User: One helix serine of this pyridoxamine 5'-phosphate oxidase family protein, from the Terrabacteria group, meets both CDR1 and CDR2 of a designed nanobody. What surrounds it?

Target: MILKRYGAPTPTRLDSVHTRGVTIERRSRRVSSDQLDRLARRLMNSSPLCSLATVWPGGRPHINHMYFAWGGPFEIVWISDTDSRHSRNLAAKPAAAITIYDSHQTWGRPDRGIQLFGTAGVVTGGAAEQAARAYSARFPYEPSGPDTYPFYRFRPREVKLFYERILGAGTLVSAKVTRDGLAWARTEVFI

Starting nanobody: QVQLQESGGGLVQPGGSLRLSCAASGSITFILTMGWYRQAPGKQREQVATINSVGNAEYADSVKGRFTISRDNAKNTVYLQMNSLKPEDTAVYYCNAFVLTKSGYVTTSWGQGTQVTVSS

Here is the predicted structure of the unmutated complex.
Amino acid sequence: MILKRYGAPTPTRLDSVHTRGVTIERRSRRVSSDQLDRLARRLMNSSPLCSLATVWPGGRPHINHMYFAWGGPFEIVWISDTDSRHSRNLAAKPAAAITIYDSHQTWGRPDRGIQLFGTAGVVTGGAAEQAARAYSARFPYEPSGPDTYPFYRFRPREVKLFYERILGAGTLVSAKVTRDGLAWARTEVFI
Amino acid sequence: QVQLQESGGGLVQPGGSLRLSCAASGSITFILTMGWYRQAPGKQREQVATINSVGNAEYADSVKGRFTISRDNAKNTVYLQMNSLKPEDTAVYYCNAFVLTKSGYVTTSWGQGTQVTVSS
């Protein structure tokens, strides 16, 4: 079988990088909003778990894992105890980042993943109902505690994704999140 | 608050069938999951079946193929059709629901239980 070069950098024309060992080469190739949207949706569905980055009041990073559901435009929802470390961090500073990737990635095969940057907080009213519908459609809930919890919602402003099988090895695409979906910002190729 | 009212339990011979019903009422915005659990004397409560808002169900291995859970979202009601009943199915059956209440928080509610007895 002649294997496409998944995961391996493709040699590039070298007028800008051949003498420096530079790990980044930017290309002018745009990726359409339709293709970005399609790839991002596949990535959102690639795992039921995500990693959430939040910030302690003193600026230290915090990370945790959680099950999540999502809806457009790439809003992520979950249930948490308001006393959890990540919930307390979000109450003080709503800035957050989320990553979703295939945790069973095999060495030498094409990688894929998405990073999302934005803000999160508790939701109520109609937003809580929308979160509950998305969550219920994705997961059965097992009652395991006596307590009541709110829904949280993360709203991304920017995403970065890699999808090597389709976009090529070492290719990272950044996009802004708009009302209408994803708008291409830049493409970076790491050599 | 959310109330769950169970019905349909009783005494049945081995190999028989019963259909349990559970209706939810009260401060409900949206019911995420409904389910059935059971507890035999001296044993821990165990999951029998659960069903989410779009009809996806999970079953305990001991009841797969014999029990069917279903849900009527318009009536906030869950059902358990129990076929080919065995003496080991004898237990109190509890309805359970995971609910977004009008307060905006999710909570778990339980019914009072209904006795199912399969005579040997």

Advisor: All structures and binding effects here come from computation rather than experiment. Numbering runs sequentially along each chain, not by an antibody scheme. The serine is target S136, which hydrogen-bonds with binder L32, N52 and S53. Binder F30 lies against the same helix, while CDR3 reaches target I79, F151 and the loop from Y141 to P150.

User: How does a mutant with binder substitutions F30->W, F98->W, Y105->W and T107->D fare?

Advisor: It scores far below the start and has no reliable pose. Originally, F30 meets target A132, R133 and S136, F98 meets target I79 and Y141, and Y105 and T107 share target T148. The tryptophans may crowd these surfaces, but no substitution can be singled out. The start remains the working design.

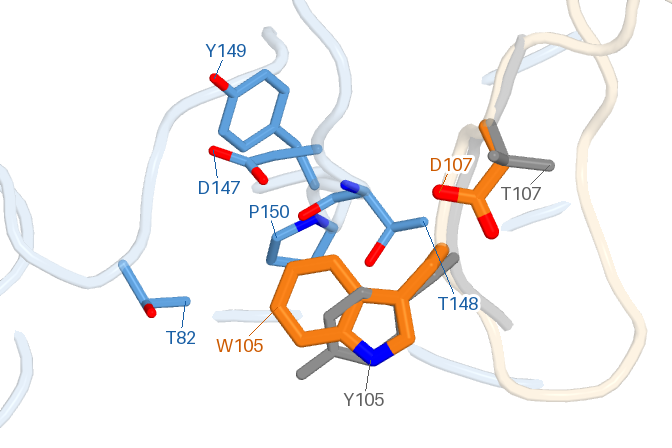
Binder Y105->W and T107->D are overlaid on the earlier pose near target D147 to P150, with old side chains gray, new ones orange and target residues blue. Only one of the repeated predictions is pictured each time, with dashes for its possible hydrogen bonds; the discussion ignores those that don't recur across predictions.

User: What about N96->S, F98->K, Y105->R and V106->T?

Advisor: This mutant ranks lower and is dropped. Binder S96 gains contact with target P143, and R105 and T106 hydrogen-bond to the target backbone at T148 and Y149. However, positions 98 and 106 both lose target I79, 105 loses Y149 and P150, and T107 leaves T148. The lost packing may outweigh the new bonds.

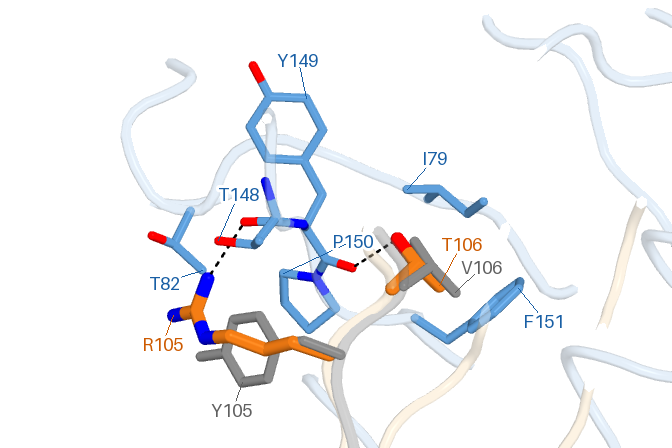
Binder V106->T and Y105->R appear with target I79 and T148 to F151.

User: And E58->V with T101->L?

Advisor: The pair is predicted to strengthen binding and enters the working design. In CDR2, V58 rests against target P140 as the glutamate does, and a nonpolar side chain plausibly suits the proline ring better. In CDR3, neither residue at 101 holds a target contact, though neighboring L100 gains target F151. Either substitution could be responsible.

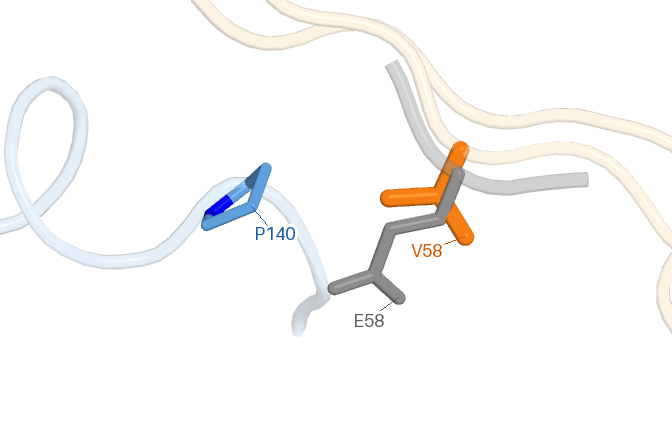
Binder E58->V is shown beside target P140.

User: What happens with S53->A, F98->Y, Y105->Q and T108->E?

Advisor: The mutant ranks far lower than the working design, and its placement is uncertain. Alanine removes the hydroxyl that bonds to target S136, and glutamine replaces a ring lying along target T148 to P150. F98, now against target I79 and E142, gains a hydroxyl, while E108 brings charge near target P143. Any of these might contribute.

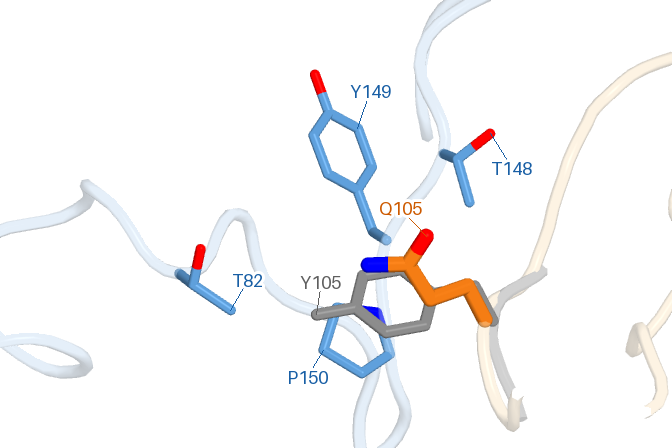
Binder Y105->Q appears with target T82 and T148 to P150.

User: How about F30->R, S53->T, Y105->F and V106->A?

Advisor: Predicted binding weakens sharply, with no dependable pose to inspect. Arginine replaces the ring against the target helix, and alanine probably cannot span target I79 and F151 as valine does. The milder changes, beside target S136 and P150, cannot be judged separately.

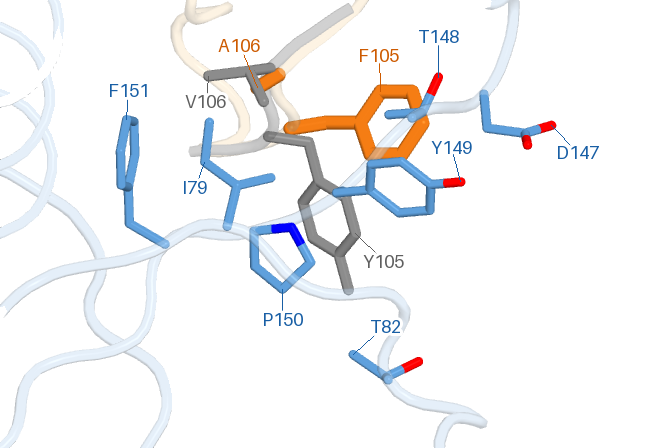
Binder Y105->F and V106->A are overlaid on the earlier pose near target I79 and D147 to F151.

User: What do L32->F, N52->T, G104->R and Y105->P do?

Advisor: They score far below the working design, leaving the new contacts unknown. Binder L32 nestles among target A132, Y135, S136 and F151, where a ring may not fit. Threonine may miss the bond N52 makes to the S136 backbone, and losing glycine while adding proline could reshape CDR3.

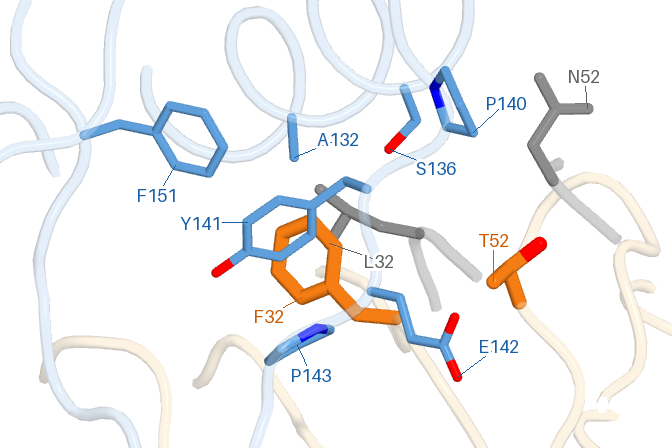
Binder L32->F and N52->T appear with target A132, S136, P140 and F151.

User: And F98->T with L100->V?

Advisor: This mutant ranks much lower and cannot be placed with confidence. In the working design, F98 reaches target I79 and E142, and L100 spans target A128, E129, A132 and F151. Both replacements are shorter and branch close to the backbone, so they may fall short of those surfaces.

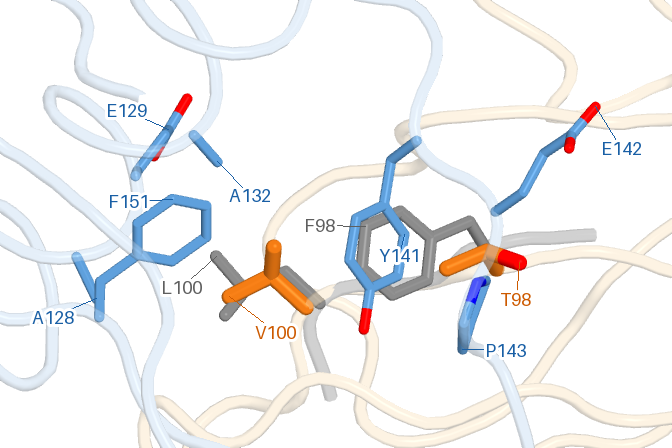
Binder L100->V and F98->T appear with target A128, E129, A132, E142 and F151.

User: What if F30->N accompanies F98->N?

Advisor: Binding is predicted to weaken greatly, and no clear pose emerges. Small polar amides replace the rings against the target helix and target I79, presumably giving up nonpolar burial at both places.

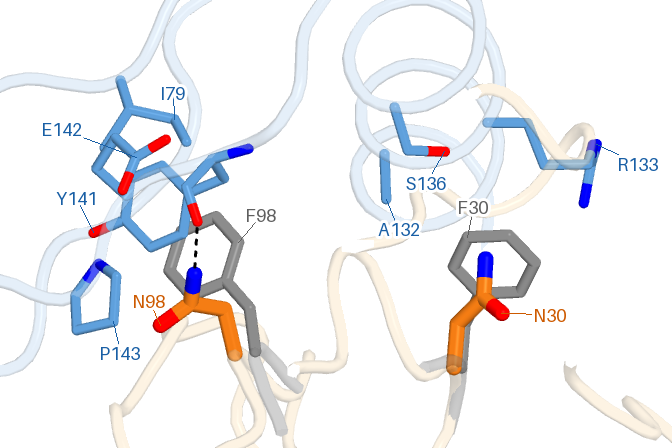
Binder F98->N and F30->N are drawn with target I79, A132, R133, S136 and E142.

User: How do F30->Y and L32->N compare?

Advisor: Together they score far below the working design, without a trustworthy pose. Tyrosine adds a hydroxyl to the ring beside target R133, and asparagine puts an amide where leucine meets target Y135 and F151. Burying that amide could be costly, though the pair does not isolate it.

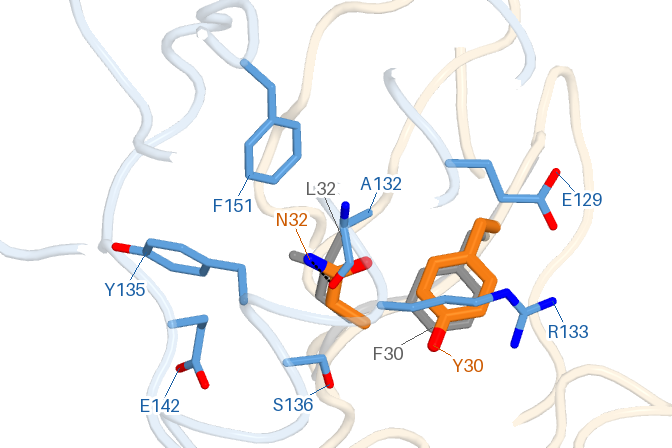
Binder L32->N and F30->Y appear with target A132, R133, Y135, S136 and F151.

User: What does V106->T do alone?

Advisor: It ranks higher and joins the working design. Threonine keeps valine's backbone pairing with target Y149 and its contact with F151, while its hydroxyl bonds to the Y149 backbone. That bond apparently outweighs losing target I79 and the contact of binder T107 with target T148. The earlier setback involving V106->T therefore probably reflects its companion substitutions.

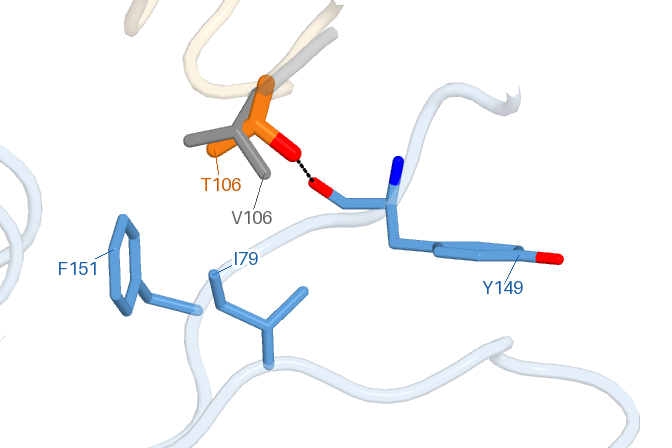
Binder V106->T is shown with target I79, Y149 and F151.

User: And L32->Y by itself?

Advisor: That substitution is predicted to weaken binding severely, and the pose becomes uncertain. Leucine's space among target A132, Y135, S136 and F151 seems to suit a medium-sized aliphatic side chain. This inference also fits the mutants carrying phenylalanine or asparagine there.

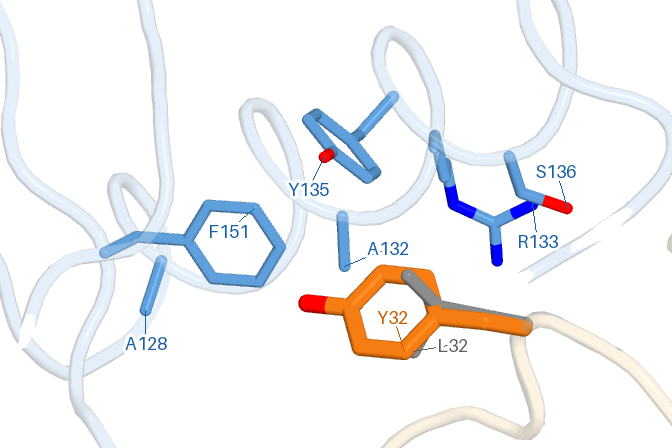
Binder L32->Y is overlaid on the earlier pose among target A132, Y135, S136 and F151.

User: What comes of N56->Q, S103->T, G104->S and Y105->R?

Advisor: The mutant scores above the working design and replaces it. Where glycine only grazes target P150 and F151, S104 meets target T124 and bonds to the G125 backbone. R105 gives up tyrosine's contact with target P150 but stays against T148 and Y149, hydrogen-bonding to the side chain and backbone of T148. Binder position 56 still just brushes the target, and 103 stays clear. The new bonds plausibly explain the gain, though no substitution is isolated.

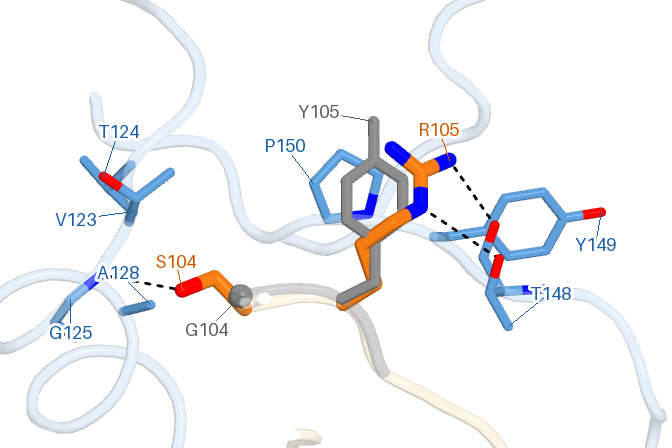
Binder Y105->R and G104->S appear with target T124, G125 and T148 to P150.

User: How about T33->Q, Q56->T, F98->L and R105->K?

Advisor: This combination ranks far lower. Binder Q33 keeps target Y141, adding a bond to its backbone and contact with P140, while T56 loses a marginal contact. But L98 makes no lasting contact where phenylalanine reaches target I79 and E142, and K105 regains target P150 while losing the bonds to T148. Those losses likely dominate.

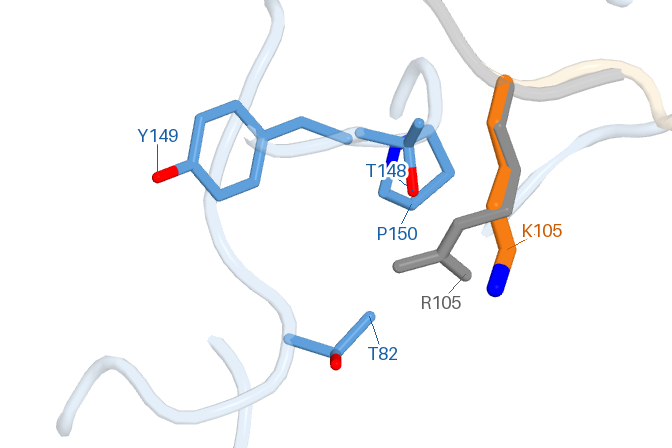
Binder R105->K is drawn with target T82 and T148 to P150.

User: And I51->L, F98->Y, R105->S and T106->I?

Advisor: They score far below the working design. Binder Y98 leaves target I79 for Y141 to P143 and bonds to the S144 backbone. S105 loses the bonds to target T148, and I106 regains I79 but lacks the hydroxyl for Y149. Binder position 51 stays out of contact, while L32 loses target Y135 and T50 loses its bond to target P140. The new contacts seem too little compensation.

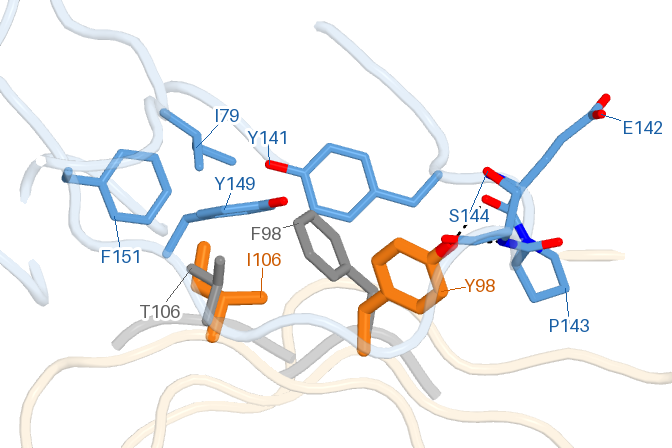
Binder T106->I and F98->Y appear with target I79, Y141 to S144, Y149 and F151.

User: What about N52->R with S53->A?

Advisor: The pair is predicted to weaken binding greatly. R52 trades target S136 and P140 for backbone bonds to A137 and R138 and contact with F139, and A53 holds S136 only through its own backbone. Binder L32 loses target F151, and binder T50 and V58 lose P140, suggesting that the changes shift the neighboring interface.

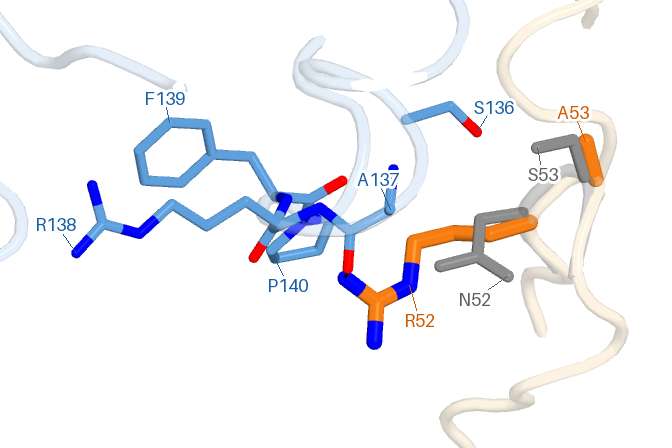
Binder N52->R and S53->A are shown with target S136 to P140.

User: Which design ranks highest overall?

Advisor: The one carrying N56->Q, E58->V, T101->L, S103->T, G104->S, Y105->R and V106->T. It scores far above the start, with a confidently predicted interface.

Final nanobody: QVQLQESGGGLVQPGGSLRLSCAASGSITFILTMGWYRQAPGKQREQVATINSVGQAVYADSVKGRFTISRDNAKNTVYLQMNSLKPEDTAVYYCNAFVLLKTSRTTTSWGQGTQVTVSS

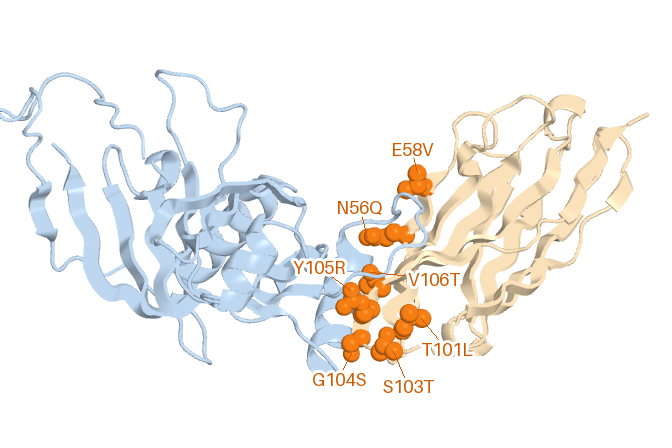
The final complex shows the target in pale blue and the binder in pale orange, with side chains that differ from the start as orange spheres.

User: What does this target want from a binder?

Advisor: The predictions favor a nonpolar center edged with hydrogen bonds. At the target helix, they favor binder L32, flanked by F30 and L100, with N52 and S53 bonding to target S136. They also favor keeping F98 against target I79: every mutant replacing it ranks lower, though always alongside other changes. Along the target loops, they favor threonine at binder 106 for the Y149 backbone and, less certainly, R105 for T148, S104 for G125 and nonpolar V58 for P140.

They disfavor tyrosine at binder 32 most directly. On the evidence of combined substitutions, they also disfavor other rings or polar groups there, smaller side chains at 30, 98 and 100, and giving up the hydrogen bonds to target S136.